# Fitting a nanobody to the sulfur carrier ThiS

How do you grip a surface where exposed hydrophobic side chains sit among loops and charged groups? A binder has to cover the greasy parts without leaving polar atoms stranded. That is the problem on this face of ThiS, a sulfur carrier protein from a Pseudomonadota bacterium. Every structure and binding outcome here comes from computation, with nothing measured.

Target: MITVKVNDEAVEVRGNCSIADALILWGYRSVSIAVAINNEFVPRSTYGQHILLANDCVDIVTPVQGG

Starting nanobody: QVQLVESGGGSVQAGGSLRLSCAASGNTGSIFFYGWFRQAPGKEREGVAALDVNKGKTYYADSVKGRFTVSLDNAKNTVYLQMNSLKPEDTALYYCAAEVDIGPGSTRSADESQYWGQGTQVTVSA

Predicted structure:
Amino acid sequence: MITVKVNDEAVEVRGNCSIADALILWGYRSVSIAVAINNEFVPRSTYGQHILLANDCVDIVTPVQGG
Amino acid sequence: QVQLVESGGGSVQAGGSLRLSCAASGNTGSIFFYGWFRQAPGKEREGVAALDVNKGKTYYADSVKGRFTVSLDNAKNTVYLQMNSLKPEDTALYYCAAEVDIGPGSTRSADESQYWGQGTQVTVSA
């Protein structure tokens, strides 16, 4: 298990977890989102290949930014 | 559909500045996130700067932080990248990208929510 920050909250994920895998686990399937990792905007086409690392800062941006 | 057209690329000596523009057209009201990427020959494309349209929050890669500034003129649907203190390693093809809200319950693929420009070349000589 590794720890990442998702929108400033600590979240544990397994090792070798891609952005695509994480989005499914976090309930973001079939929604419009943008992802930044460590302040870098990530191309959607790379979500399946981009492996999350311990202490990554993940920002998930949605069209409606409620709480 | 959204179309993005980049401009403002060119050649400059190290230490110089350039301002890139990305004009958005089409269904621009649905855009909620803009990003700038770059790709040097033989390297992977990397994220450079981005902007959350609704909150105005900006994101910068560590390699450009303090030198590049992203901004948006929402009335013109144009996002800018001000690049200062340019270095030869900033040489790349720079792309604008936008994420579009396809709405809840849309049957469109999530992959159809991201749009790209054709790119504008930036060359920085030593």
């Amino acid at each position: 298990m590794i720890t990442v920050k998702v929108n400033d909250e600590a979240v544990e994920v397994r090792g070798n977890c891609s952005i695509a895998d994480a989005l499914i686990l976090w309930g973001y399937r079939s929604v419009s989102i943008a992802v930044a990792i460590n302040n870098e905007f990530v191309p959607r086409s790379t979500y399946g290949q981009h492996i999350l690392l311990a202490n990554d800062c993940v920002d998930i941006v949605t069209p409606v930014q409620g709480g | 559909q959204v179309q993005l057209v980049e401009s403002g690329g060119g050649s400059v000596q190290a230490g110089g500045s350039l301002r890139l523009s990305c004009a958005a057209s089409g269904n621009t009201g649905s855009i909620f996130f803009y990003g700038w990427f770059r790709q040097a020959p033989g390297k992977e494309r990397e994220g450079v700067a981005a902007l959350d349209v609704n909150k105005g929050k900006t994101y910068y890669a560590d390699s450009v932080k303090g030198r590049f500034t992203v901004s948006l003129d929402n009335a013109k649907n144009t996002v800018y990248l001000q690049m200062n203190s340019l270095k030869p390693e900033d040489t790349a093809l720079y792309y604008c990208a936008a994420e579009v809200d396809i709405g809840p319950g849309s049957t469109r693929s999530a992959d159809e929510s991201q749009y790209w420009g054709q790119g504008t070349q930036v060359t920085v000589s030593a």

Numbering is sequential along each chain, not an antibody scheme. Substitutions are always in the nanobody, and each candidate is compared with the baseline, the best design so far. The starting nanobody has no reliably predicted binding mode.

## N54L/I102Y/G103S

Predicted affinity is essentially unchanged. Leu54 in CDR2 rests against target Pro63 and Gln65. In CDR3, the Tyr102 backbone hydrogen-bonds to target Ser32, while Ser103 finds no lasting partner. These contacts bring no net gain, so the baseline stays.

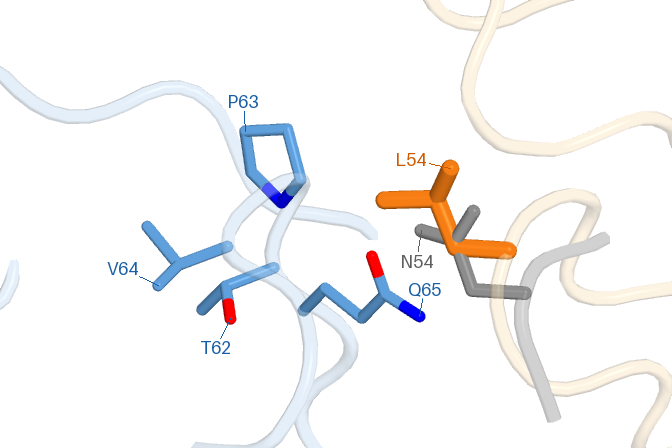
N54L near target Pro63 and Gln65, with the old side chain gray, the new one orange and target residues blue. Here and below, any dashes link polar atoms that lie close in one sampled model; the text counts only contacts that most of the models share.

## Y59H/V100L

This pair is expected to reduce affinity. It puts a smaller, more polar ring in CDR2 and a longer aliphatic chain in CDR3. Neither design docks convincingly, so contacts cannot explain the decline.

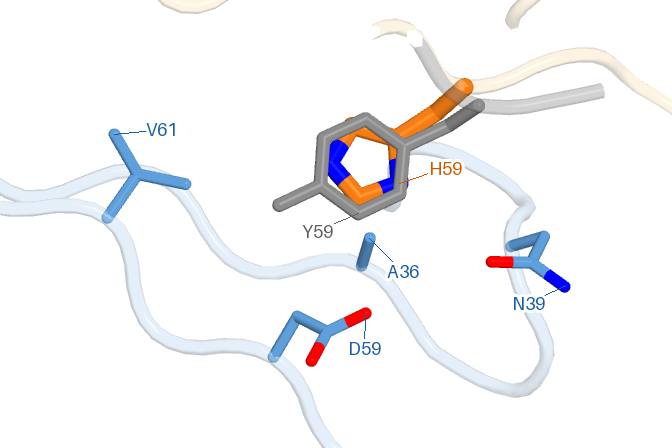
Y59H with target Ala36, Asn39, Asp59 and Val61.

## F32R/F33I/D52T

The candidate underperforms in silico. CDR1 loses two aromatic rings and CDR2 an acid, but the placement remains too uncertain to say which matters.

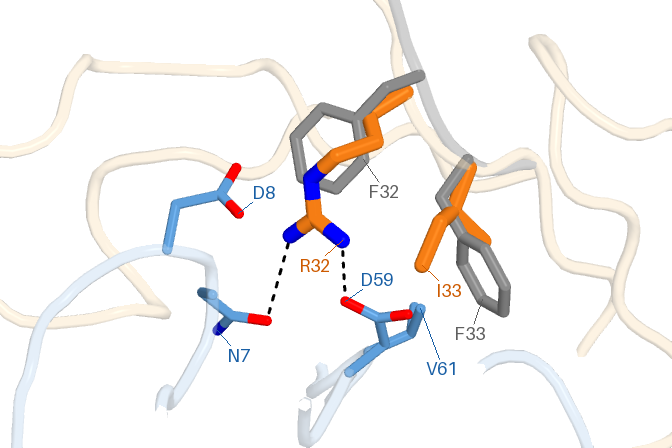
F32R/F33I near target Asn7, Asp8, Asp59 and Val61, with the old binder overlaid on the new pose.

## A97V/D111Y

The modelled interaction is about as strong as before. In CDR3, Val97 meets target Phe41 and Tyr111 lies against target Arg44. Both pairings are chemically reasonable, but neither substitution is kept.

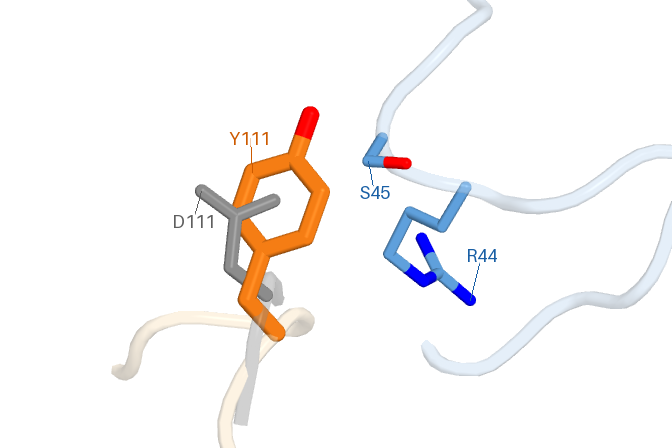
D111Y beside target Arg44 and Ser45.

## F32W/D52K/K55R

Predicted affinity increases sharply, and all three substitutions enter the baseline. A defined complex now appears, with Trp32 in CDR1 lying across target Ile33, Ala34, Val61, Thr62 and Pro63. The broad indole plausibly suits this mostly nonpolar patch.

In CDR2, Lys52 runs along target Val61 and Pro63 and hydrogen-bonds to the target's Thr62 backbone, using both its hydrocarbon stem and its polar character. Arg55 has no consistent contact. Trp32 and Lys52 look like the contributors, though neither is isolated.

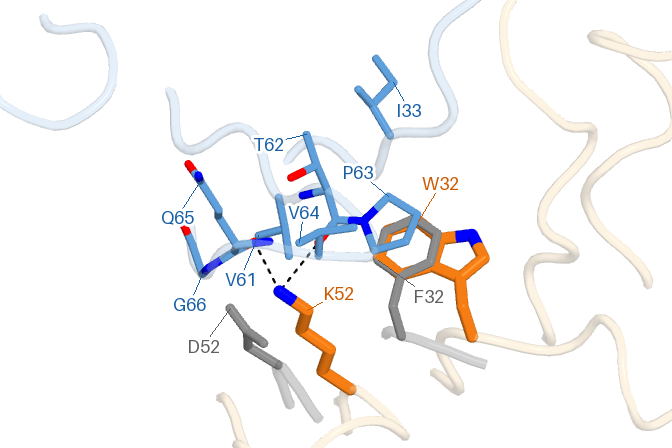
F32W/D52K beside target Ile33 and the Val61 to Gly66 segment.

## I102Y/Q114E

The modelled interaction gets much weaker. In the baseline's CDR3, the Ile102 backbone bonds to target Ser32, while Gln114 leans on target Arg44 and bonds to its backbone. An acid near arginine sounds attractive, yet the candidate has no dependable pose to interpret.

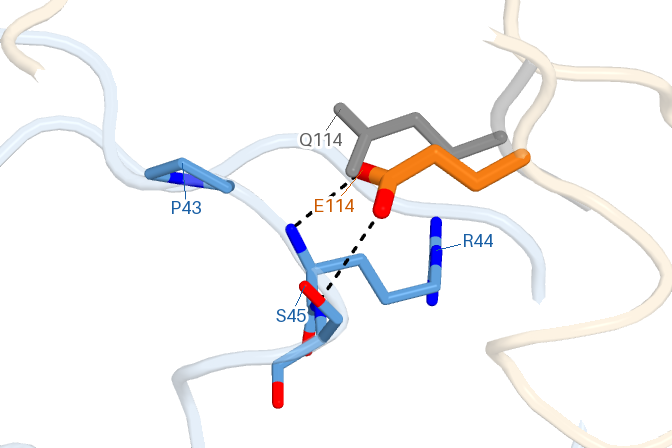
Q114E with target Pro43, Arg44 and Ser45.

## D101L/I102Y

This combination is far inferior by the score. Asp101 and the Ile102 backbone both hydrogen-bond to target Ser32 in the baseline, and leucine's side chain cannot do that job. The docking becomes uncertain, perhaps because nothing here compensates.

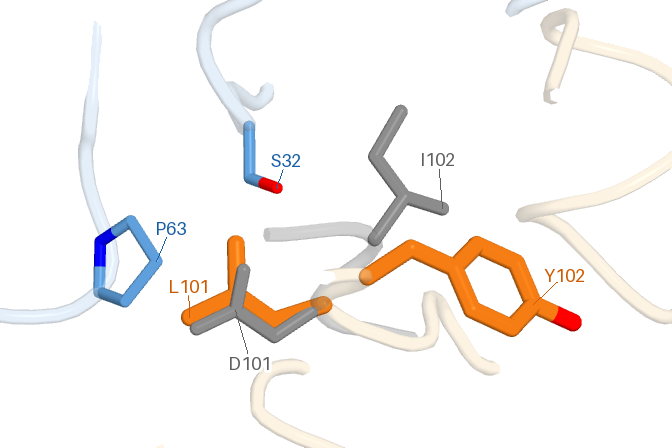
D101L/I102Y superimposed on the baseline pose, near target Ser32 and Pro63.

## W32R/I102L/S113T

Expected affinity falls steeply, and the binding mode dissolves. Charged arginine is probably a poor replacement for Trp32 on the nonpolar patch. However, the residues bonding to target Ser32 (Ile102) and target Arg44 (Ser113) change too.

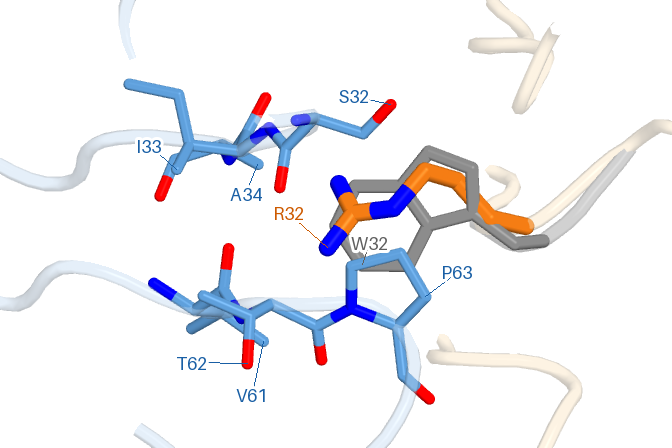
W32R superimposed on the baseline pose, near target Ile33, Ala34, Val61 and Pro63.

## G35L/D101L

The candidate underperforms badly in silico. Leucine adds bulk at the end of CDR1, where Gly35 has no regular target contact, and Asp101's bond to target Ser32 is given up. No clear complex emerges to show where either leucine goes.

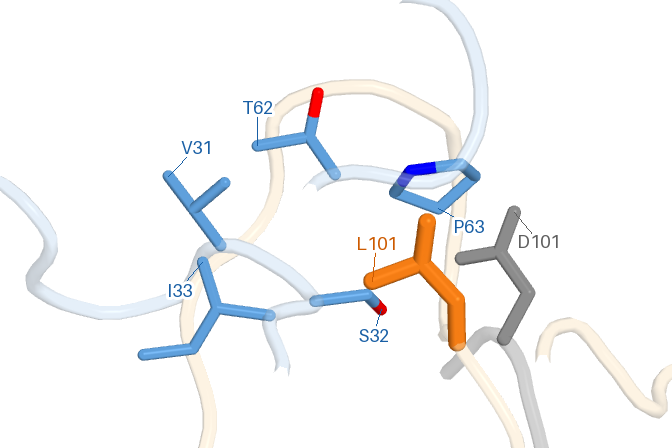
D101L superimposed on the baseline pose, near target Ser32 and Pro63.

## D101L/Q114E

Predicted affinity decreases greatly. The pair alters CDR3's polar links to target Ser32 and Arg44 at once, shifting a negative charge from one site to the other. The resulting placement is too doubtful to reveal a cause.

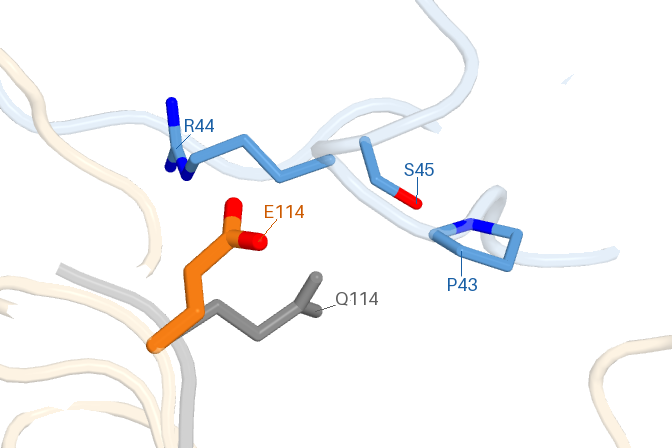
Q114E superimposed on the baseline pose, near target Pro43, Arg44 and Ser45.

## G35L/R55K

These substitutions are expected to reduce affinity substantially. Neither Gly35 nor Arg55 consistently touches the target, so lost contacts do not explain why the docking becomes unreliable.

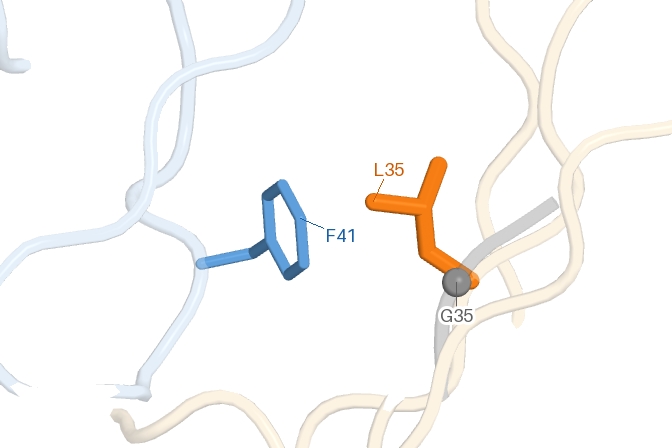
G35L superimposed on the baseline pose, near target Phe41.

## V100A/G105D

By the score, this pair is greatly inferior. Val100 only grazes target Ser32, while Gly105 makes a main-chain hydrogen bond with target Ser30. Replacing a flexible glycine may disturb this version of CDR3, but no trustworthy pose confirms that.

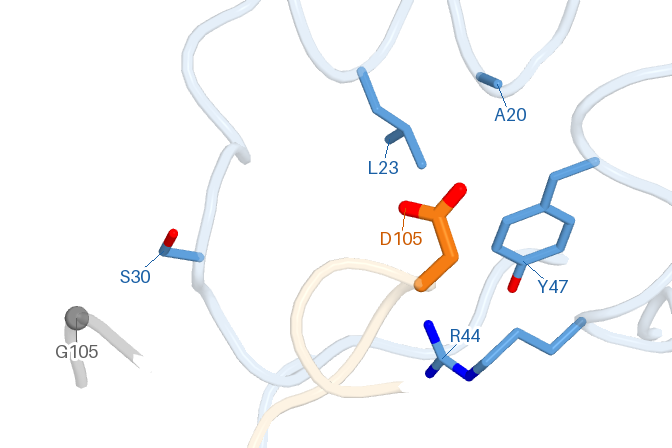
G105D superimposed on the baseline pose, with target Leu23, Ser30, Arg44 and Tyr47.

## W32F/T107S

The modelled interaction weakens markedly and loses its defined geometry. Thr107 in CDR3 has no steady partner, so suspicion falls on the return to Phe32. A smaller ring may not span the patch from target Ile33 to Pro63.

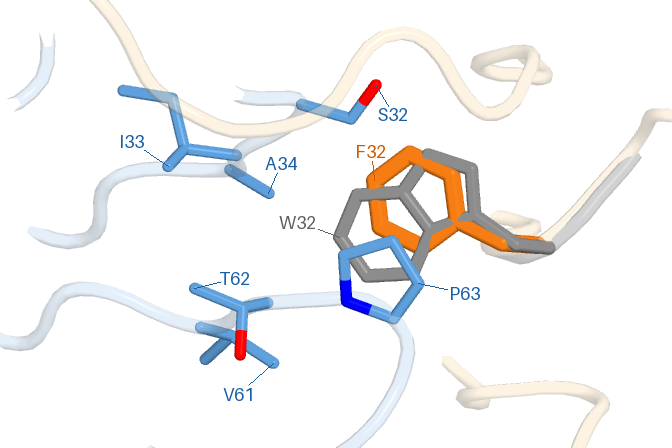
W32F superimposed on the baseline pose, near target Ile33, Ala34, Val61 and Pro63.

## V100P/D101N/S106T

A large drop in affinity is predicted. Val100 and Ser106 merely brush target Ser32 and Ser30, respectively, and asparagine could in principle keep Asp101's hydrogen bond. Proline may constrain the loop awkwardly, though the unresolved docking leaves that open.

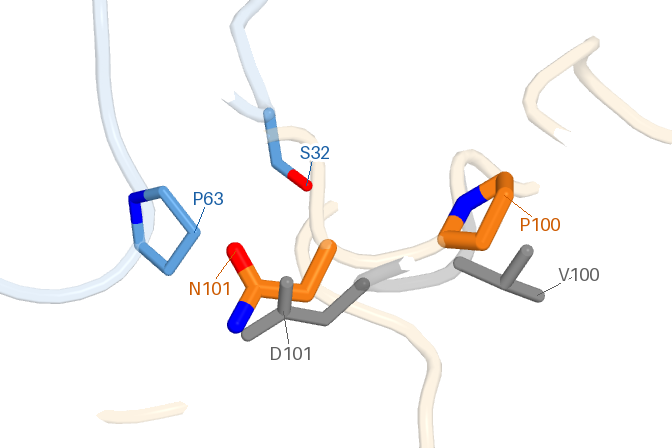
V100P/D101N superimposed on the baseline pose, near target Ser32 and Pro63.

## W32N/G105Q/A110Y

In silico, the candidate underperforms by a wide margin, with no settled pose. Small, polar asparagine is unlikely to replace Trp32's packing. The glycine bonded to target Ser30 also changes, and a bulky ring arrives where Ala110 skims target Arg44.

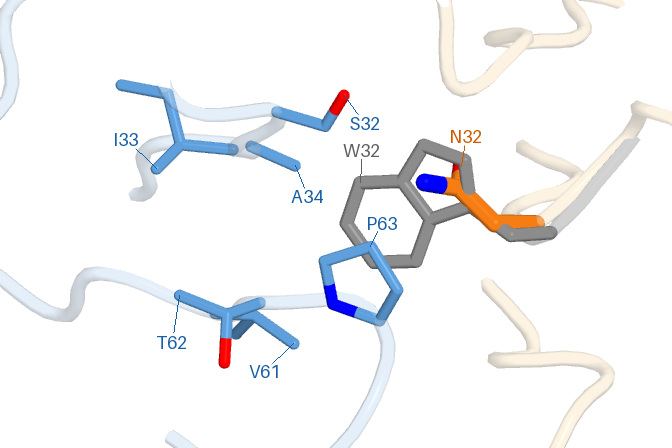
W32N superimposed on the baseline pose, near target Ile33, Ala34, Val61 and Pro63.

## G35L/D101L/Q114E

Together these are expected to enhance affinity, and they join the baseline. Leu35 reaches target Phe41, which glycine did not. Leu101 trades the bond to target Ser32 for nonpolar contact with target Pro63. Glu114 keeps glutamine's packing and backbone bond at target Arg44, whose positive charge may suit it.

Elsewhere, Trp32 gains contact with target Ser32, and Phe33 picks up target Val61 as Lys52 releases it. Each substitution has already appeared in much poorer candidates, so the benefit seems to depend on the combination.

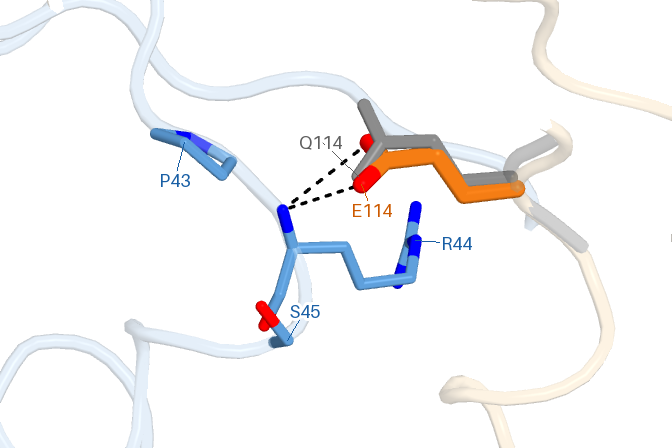
Q114E alongside target Pro43, Arg44 and Ser45.

## I102Y/G105D

The candidate outperforms the baseline in silico and replaces it. Tyr102 retains isoleucine's backbone bond to target Ser32, packs against target Val31, Ser32 and Arg44, and hydrogen-bonds to the target's Val31 backbone and Arg44. A ring tipped with a hydroxyl fits this mixed surface well.

Pro104 also settles against target Ser30. Position 105 is already out of steady contact and remains so as aspartate. Tyrosine is thus the likelier contributor, though its earlier showings suggest it needs the right surroundings.

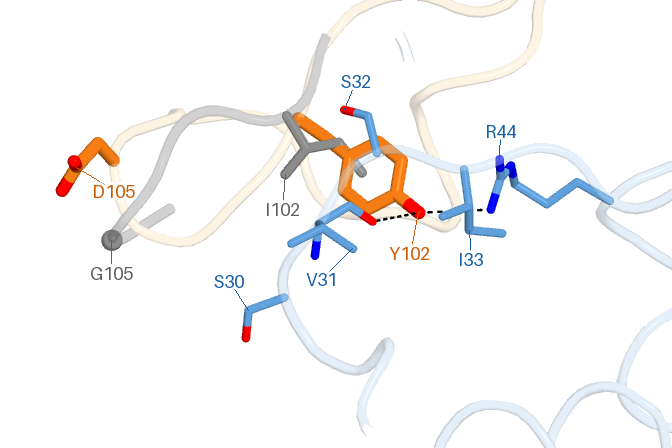
I102Y/G105D with target Ser30 through Ile33 and Arg44.

## Y59F/Y102R/G103L

Predicted affinity plunges, the pose becomes uncertain, and the baseline stands. Phenylalanine keeps the ring that Tyr59 presses against target Phe41 and Val61, but drops its hydroxyl. Arg102 gives up tyrosine's ring and may repel target Arg44, while Leu103 adds bulk where glycine just reaches target Ser30. Any of these could contribute.

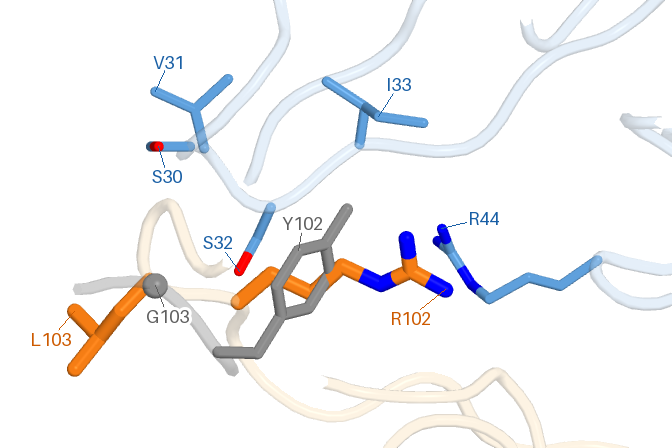
Y102R/G103L superimposed on the baseline pose, near target Ser30 through Ile33 and Arg44.

## What this target wants

The best design carries F32W/G35L/D52K/K55R/D101L/I102Y/G105D/Q114E. It has a confidently modelled interface and far higher predicted affinity than the start.

Final nanobody: QVQLVESGGGSVQAGGSLRLSCAASGNTGSIWFYLWFRQAPGKEREGVAALKVNRGKTYYADSVKGRFTVSLDNAKNTVYLQMNSLKPEDTALYYCAAEVLYGPDSTRSADESEYWGQGTQVTVSA

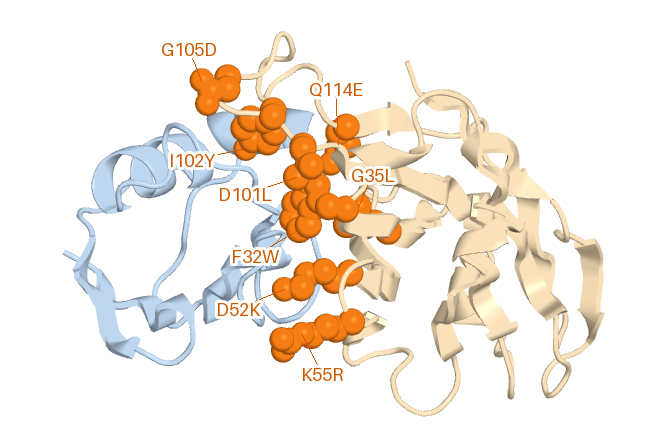
The final complex, with the target pale blue, the nanobody pale orange and substituted side chains as orange spheres.

The predictions favor broad nonpolar coverage. Nanobody Trp32 spans the patch formed by target Ile33, Ala34, Val61 and Pro63, with Leu101 also on that proline and Lys52 bonding to the target's Thr62 backbone. Target Phe41 is surrounded by nanobody Phe33, Leu35, Phe37, Ala50 and Tyr59, and its backbone pairs with framework Gly47. Framework Trp116 covers target Pro43.

At target Arg44, the models favor acids and hydrogen-bonding groups: nanobody Glu99 forms a salt bridge, while Tyr102, Ser113 and Glu114 supply hydrogen bonds. Tyr102 also links this region to target Val31 and Ser32.

They argue against smaller or charged replacements for Trp32 and against arginine at nanobody position 102, although these only appear alongside other changes. They also caution against judging G35L, D101L or Q114E separately, since their predicted benefit appears when all three are present.